The binder covers a surface of the cysteine-rich CPCC domain-containing protein from Eubacteriales where loops and neighbouring helices present aromatic and aliphatic side chains among acidic ones. All structures and shifts in binding described here come from computation, not measurement.

Target sequence: MVDTGCRCEKPTKLLRMEADFSADPIWCDICNFNLDLPKLPLSFELKNELMKWILEYGKWLDLNTDKLVNRAFELQREHNEWGFRLFLKVESELGNQYCIRFSPSTSVETYIQRDLF

Starting design, a 64-residue minibinder: MKLTEEEREEVFEVFKKLKERGILTEIEEKRADEIYKNLEEDGYLSYLEQKAVEHFAKKLKLNR

In the starting model, binder Ile27, Glu28 and Arg31 in helix 2 face target Phe21, Ser22, Asp24, Asn34 and Met51. Binder helix 3 stretches from target Leu61 and Tyr111 to Phe33. The starting design serves as the first lead, and each variant is made from the current lead and compared with it.

## Variant 1

With p.Glu28Gln and p.Arg31Leu, predicted affinity falls sharply. In the lead, binder Glu28 hydrogen-bonds to target Asn34 close to the like-charged Asp24, while binder Arg31 lies against target Phe21 and Ser22 and hydrogen-bonds to the Phe21 backbone. A leucine side chain cannot make that bond, but the variant has no reliable docked model and the two effects cannot be separated.

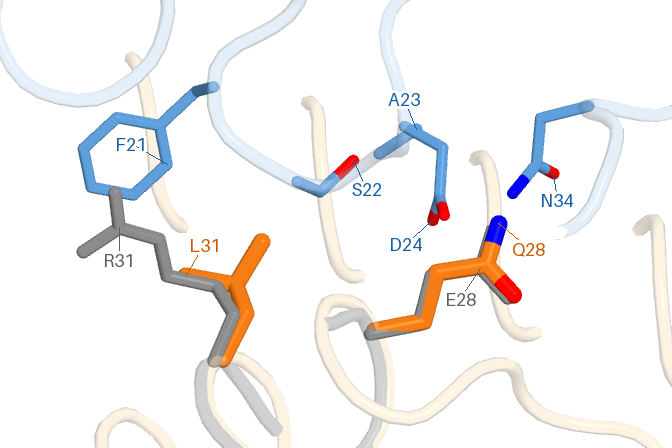
Changes p.Glu28Gln and p.Arg31Leu, overlaid on the lead's pose, with old side chains gray, new ones orange, and target residues including Phe21, Asp24 and Asn34 blue. In every panel, a dashed line is a polar contact in that particular model; the text goes by what most predictions agree on, which may be fewer bonds.

## Variant 2

The change p.Thr25Asp sends computed binding far down. Binder Thr25, in a loop, hydrogen-bonds to target Asp24 and touches Asp36. A carboxylate here plausibly replaces that bond with repulsion, although the variant cannot be placed with confidence.

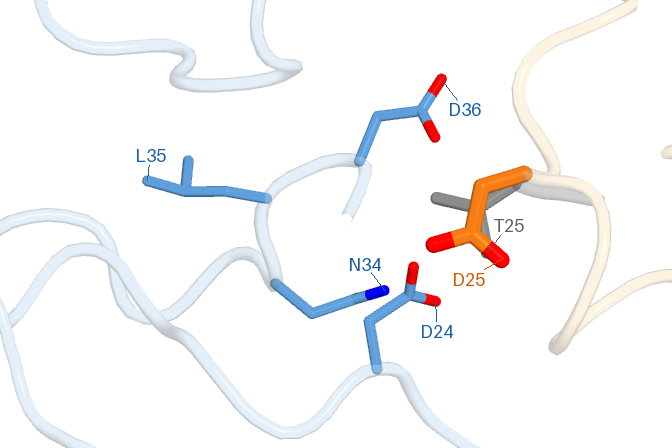
Change p.Thr25Asp, superimposed on the lead's pose, near target Asp24, Asn34 and Asp36.

## Variant 3

Predicted affinity falls steeply on combining p.Ile27Asn, p.Ala52Leu and p.Arg64Trp. Binder Ile27 originally rests on target Asp24 and Met51, binder Ala52 in helix 3 grazes target Phe21 and Ser22, and the binder's terminal Arg64 has no stable partner. No dependable complex emerges. Lost nonpolar contact at 27 and crowding at 52 are both possible causes.

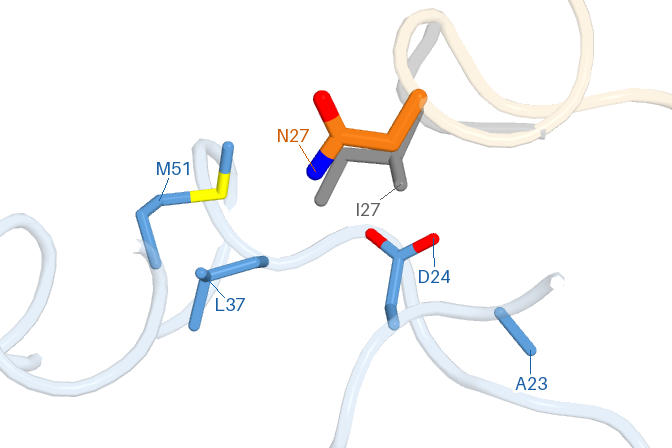
Change p.Ile27Asn, overlaid on the lead's pose, beside target Ala23, Asp24 and Met51.

## Variant 4

With p.Lys30Tyr, predicted affinity rises. Binder Lys30 in helix 2 makes no lasting contact, whereas the tyrosine lies against target Leu55. Binder Ile27 also gains contact with target Ala23, and binder Ala52 with target Ser22. The ring probably helps by covering a hydrophobic side chain that lysine leaves unused. This variant becomes the current lead.

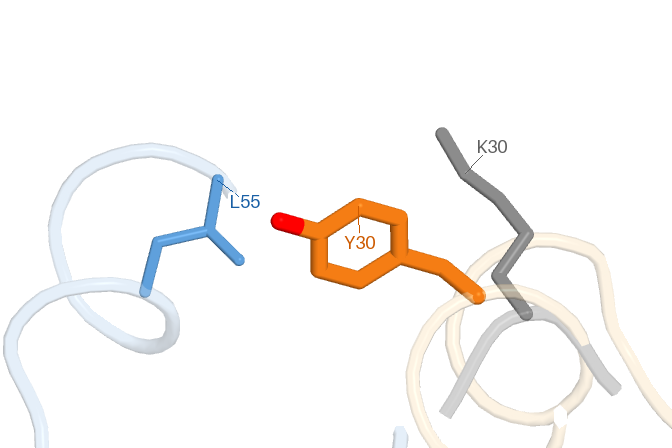
Change p.Lys30Tyr beside target Leu55.

## Variant 5

Together, p.Tyr47Ser, p.Leu48Ile and p.Arg64Gln bring computed binding down. In binder helix 3, Ser47 still touches target Tyr111 and adds hydrogen bonds to Asp66 and Arg114, but gives up the ring's packing against Leu61 and Arg114. Binder Ile48 keeps target Phe21 and Leu61, exchanging Gly58 and Leu63 for Tyr57 and a backbone hydrogen bond to Tyr111. Binder residue 64 loses a marginal contact with target Arg7, and binder Tyr44 loses its bond to target Asp66. The new polar contacts apparently do not repay these losses.

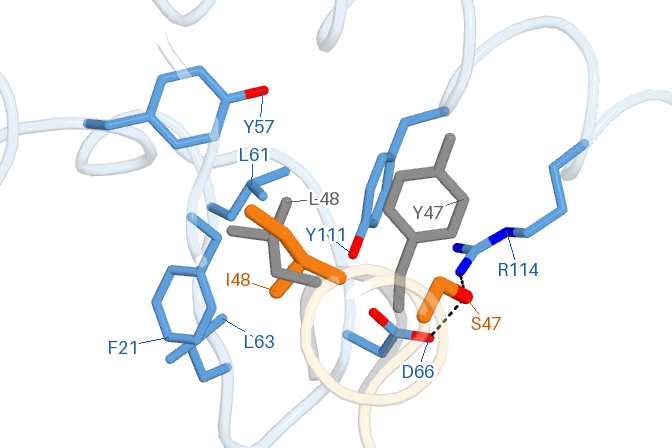
Changes p.Tyr47Ser and p.Leu48Ile among target Phe21, Leu61, Asp66, Tyr111 and Arg114.

## Variant 6

When p.Thr25Asp is made in the lead carrying Tyr30, predicted affinity falls. The binder's new aspartate sits near target Asp24 without threonine's hydrogen bond or its contact with Asp36. Neighbouring contacts shift: binder Ile27 leaves target Ala23 and Asp24, while binder Glu26 reaches target Met51. Charge repulsion is a likely contributor.

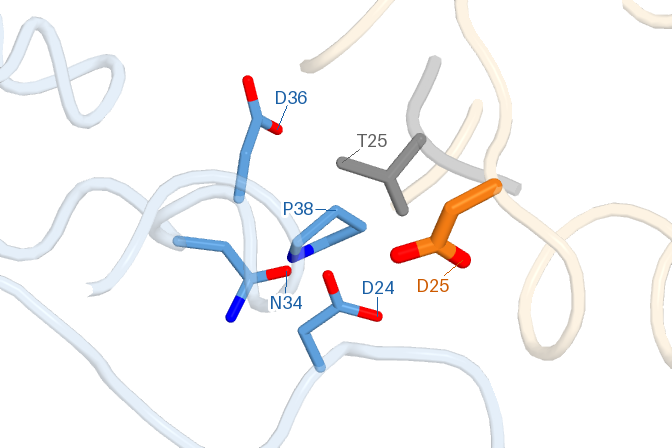
Change p.Thr25Asp near target Asp24, Asp36 and Pro38.

## Variant 7

The pair p.Ser46Tyr and p.Ala52Tyr produces a large fall in predicted affinity. In the lead, binder loop residue Ser46 meets target Leu63, and binder Ala52 meets target Ser22. Either site may lack room for a ring, but the variant's placement is too uncertain to tell.

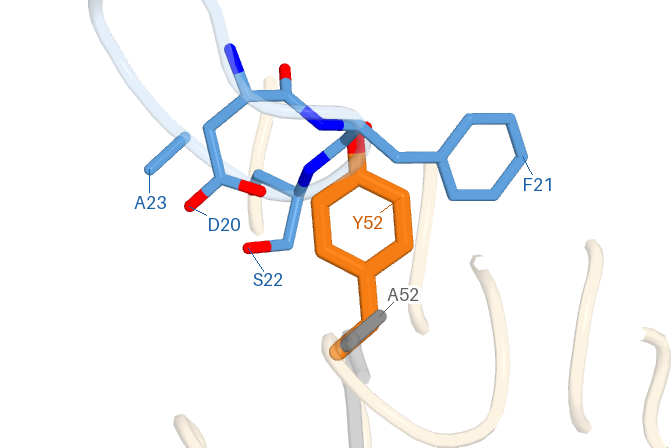
Change p.Ala52Tyr, superimposed on the lead's pose, against target Asp20, Phe21, Ser22 and Ala23.

## Variant 8

Computed binding goes down sharply with p.Glu49Asp. Both acids at this position in binder helix 3 only brush target Phe21, and elsewhere binder Ala52 loses contact with target Ser22. These small differences do not explain the size of the effect.

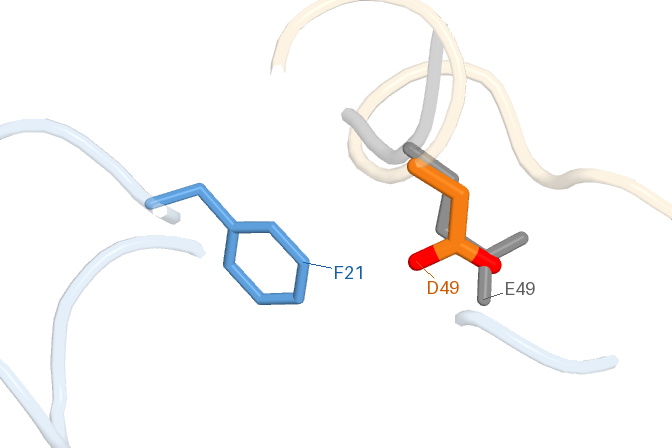
Change p.Glu49Asp near target Phe21.

## Variant 9

On its own, p.Arg31Ala makes predicted affinity fall steeply. Alanine cannot supply the binder arginine's hydrogen bond to the target Phe21 backbone and offers little surface to Phe21 and Ser22. No reliable arrangement is found, which suggests that this long, hydrogen-donating side chain anchors binder helix 2.

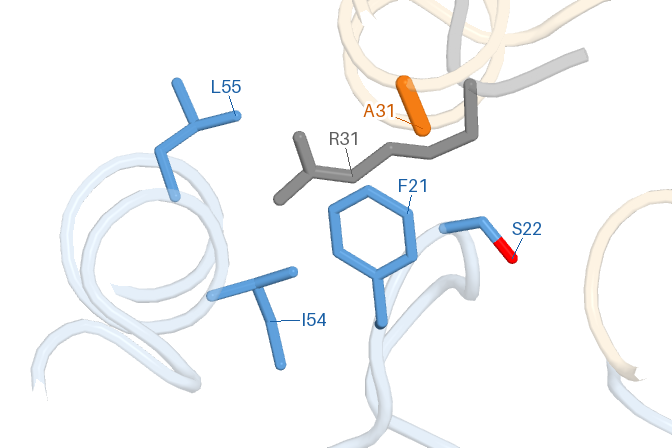
Change p.Arg31Ala with target Phe21, Ser22, Ile54 and Leu55.

## Variant 10

For p.Phe56Met with p.Asn63Gln, computed binding goes down. Binder Phe56 in helix 3 rests on target Ser22, which methionine scarcely reaches, and binder Ala52 loses that partner too. Binder residue 63 skims target Arg7 in either form, so looser packing around Ser22 seems the likelier cause, though neither change is tested alone.

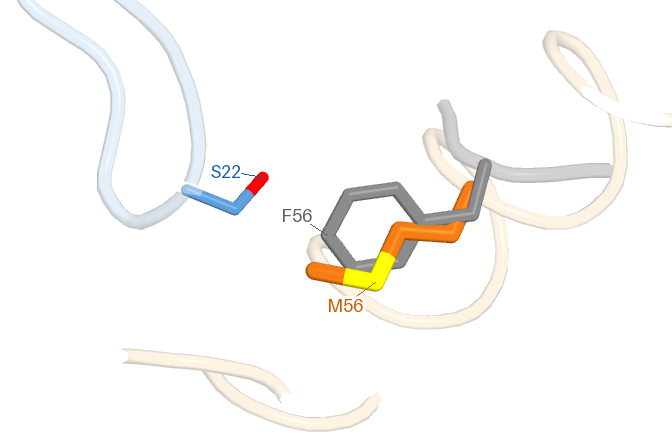
Change p.Phe56Met beside target Ser22.

## Variant 11

Combining p.Arg31Asn and p.Phe56Leu takes computed binding far down. Binder Asn31 touches target Ser22 but loses both the packing and the backbone bond at Phe21, while binder Leu56 has no steady partner. Binder Tyr30 also parts from target Leu55. Asparagine can donate hydrogen bonds but is probably too short to stand in for arginine.

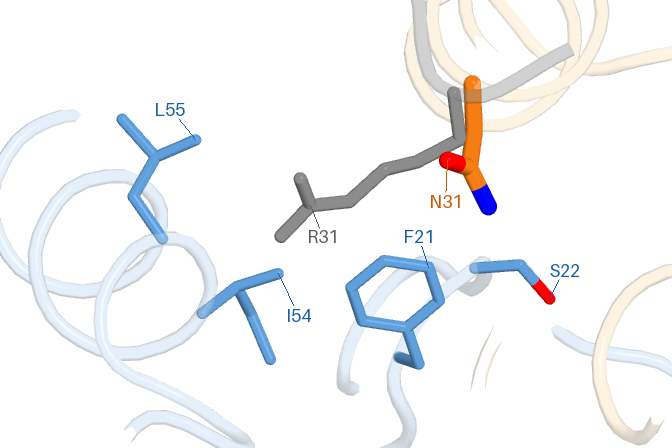
Change p.Arg31Asn with target Phe21, Ser22, Ile54 and Leu55.

## Variant 12

With p.Glu28Tyr, p.Tyr44Arg and p.Leu48Met, predicted affinity falls by a wide margin. In the lead, binder Glu28 and the loop residue Tyr44 hydrogen-bond to target Asn34 and Asp66, respectively, and binder Leu48 nestles among target Phe21, Gly58, Leu61 and Leu63. With all these sites altered and no trustworthy complex, the loss cannot be assigned to one change.

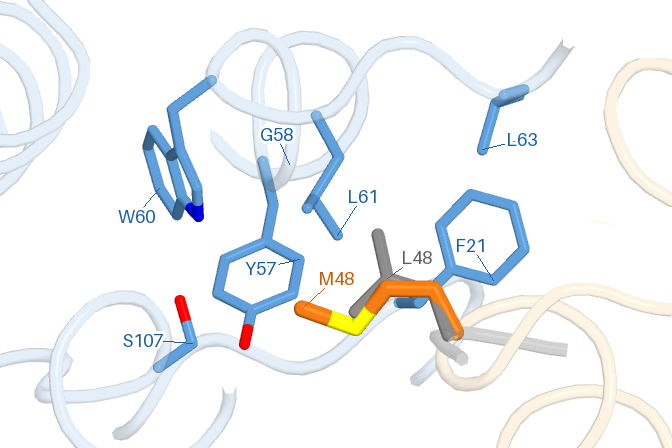
Change p.Leu48Met, overlaid on the lead's pose, among target Phe21, Gly58, Leu61 and Leu63.

## Variant 13

A steep fall in predicted affinity follows p.Ile27Thr and p.Arg31Met. Binder Ile27 in the lead contacts target Ala23, Asp24, Met51 and Ile54, and threonine offers less nonpolar surface. Methionine retains much of arginine's length but cannot donate its bond to the target Phe21 backbone. Either loss could matter, and the variant's binding mode is unresolved.

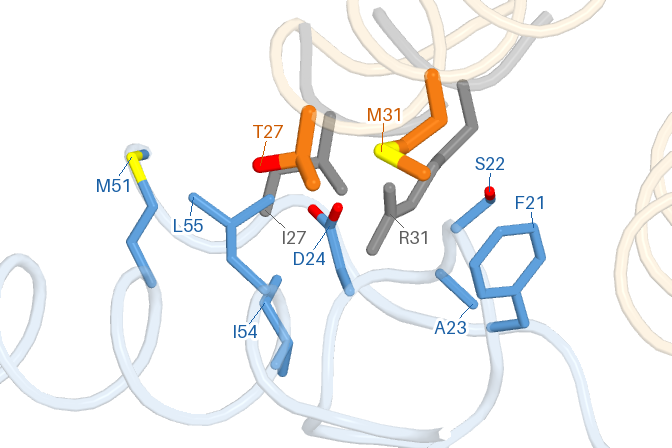
Changes p.Ile27Thr and p.Arg31Met near target Phe21, Ser22, Met51 and Ile54.

## Variant 14

Computed binding goes up with p.Glu49Phe and p.Leu62Phe. In binder helix 3, Phe49 lies against target Phe21 and Leu63, where glutamate only grazed Phe21. Binder Phe62 keeps leucine's contact with target Phe33 but not its backbone hydrogen bond to Arg7. Elsewhere, binder Thr25 and Glu26 gain target Pro38 and Met51, respectively, while binder Glu28 loses its bond to target Asn34. Added aromatic packing at either changed site may account for the gain. This variant becomes the current lead.

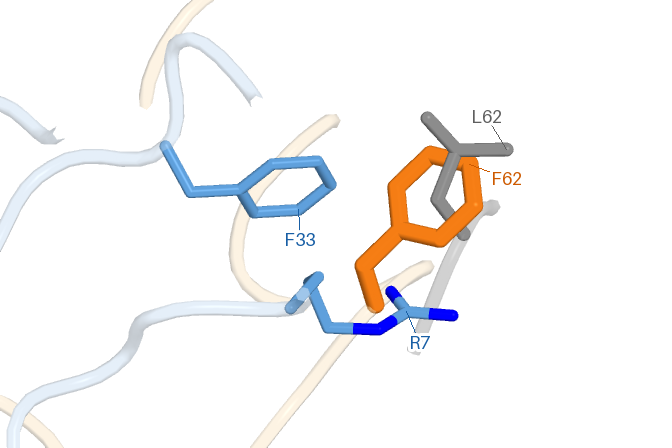
Change p.Leu62Phe beside target Arg7 and Phe33.

## Variant 15

With p.Thr25Asp, p.Phe49Glu and p.Ala52Gly, predicted affinity rises. Binder Asp25 keeps target Pro38 but loses the hydrogen bond to Asp24 and sits close to its charge. The binder's restored Glu49 touches target Leu63 but not Phe21, and binder Gly52 only skims target Phe21, on which alanine rested. Meanwhile, binder Arg31 gains a hydrogen bond to the target Tyr57 backbone, and binder Ile35 and Tyr44 settle against target Phe21 and Asp66, respectively.

Removing the methyl group at 52 may let the binder seat differently, but no variant isolates it. Since p.Thr25Asp alone is unfavourable in earlier leads, it may simply be tolerated here. All three changes pass into the current lead.

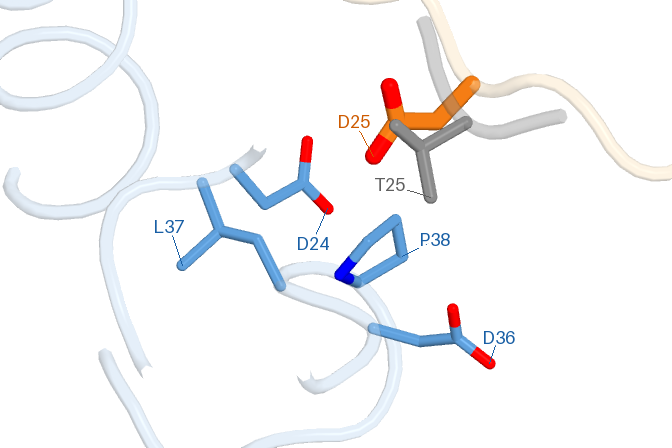
Change p.Thr25Asp with target Asp24, Asp36, Leu37 and Pro38.

## Variant 16

The change p.Leu48Arg drives computed binding sharply down. Binder Leu48 occupies the nonpolar patch formed by target Phe21, Gly58, Leu61 and Leu63. Burying a longer, charged side chain there is probably costly, and the variant finds no convincing position on the target.

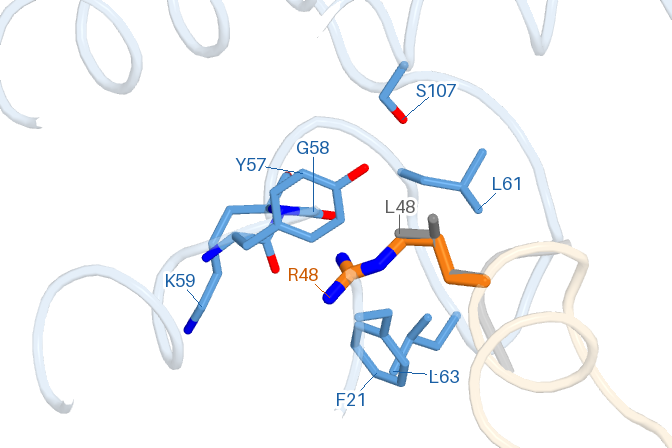
Change p.Leu48Arg, superimposed on the lead's pose, among target Phe21, Gly58, Leu61 and Leu63.

## Variant 17

Predicted affinity falls greatly with p.Leu48His. Binder His48 retains target Phe21, Gly58 and Leu61, adds Tyr57 and Trp60, and hydrogen-bonds to Ser107, but loses Leu63. Farther away, binder Asp25 and Glu26 leave target Pro38 and Met51, and binder Arg31 loses its bond to the target Tyr57 backbone. The polar ring appears to suit this patch poorly despite its new contacts, and the lead is unchanged.

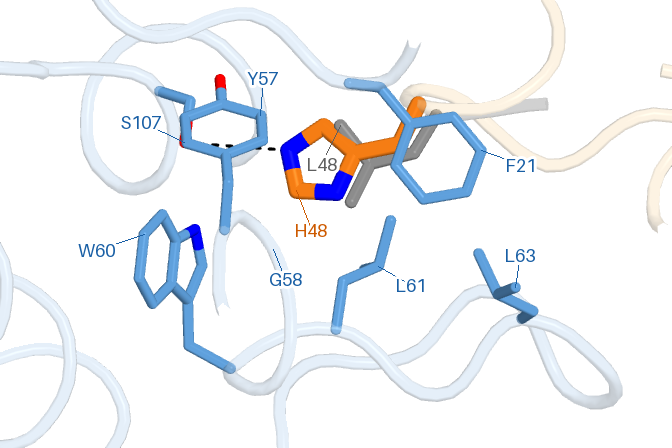
Change p.Leu48His among target Phe21, Tyr57, Trp60, Leu61, Leu63 and Ser107.

## The resulting design

Variant 15 is the best overall, with predicted affinity far above that of the start and a confidently modelled interface. Its net changes are p.Thr25Asp, p.Lys30Tyr, p.Ala52Gly and p.Leu62Phe.

Final sequence: MKLTEEEREEVFEVFKKLKERGILDEIEEYRADEIYKNLEEDGYLSYLEQKGVEHFAKKLKFNR

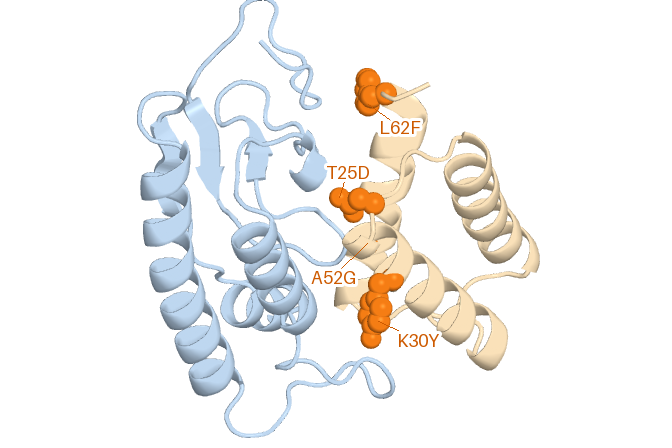
The whole final complex, with the target pale blue, the binder pale orange, and side chains that differ from the start as orange spheres.

## What the target wants from a binder

The predictions favour a binder that holds target Phe21 between Arg31 and Leu48. Binder position 31 appears to need arginine's reach and its ability to donate hydrogen bonds to the target backbone, at Leu55 and Tyr57 in the final model. Binder position 48 is best served by leucine against target Leu61 and Leu63.

Around this core, the models favour nonpolar and aromatic cover. Binder Tyr30 on target Leu55 is the only gain traced to a single change. Support for binder Ile27 on target Met51 and Ile54, Tyr47 on target Leu61 and Tyr111, Phe56 on target Ser22, and Phe62 on target Phe33 comes from combined changes, as does the apparent preference for a small residue at binder position 52.

The predictions argue against shortening or neutralising binder Arg31, placing charged or polar groups at 48, and using aspartate at 49, although that last penalty is unexplained. Aspartate at binder position 25, beside target Asp24, is disfavoured as a lone change even though the best design carries it.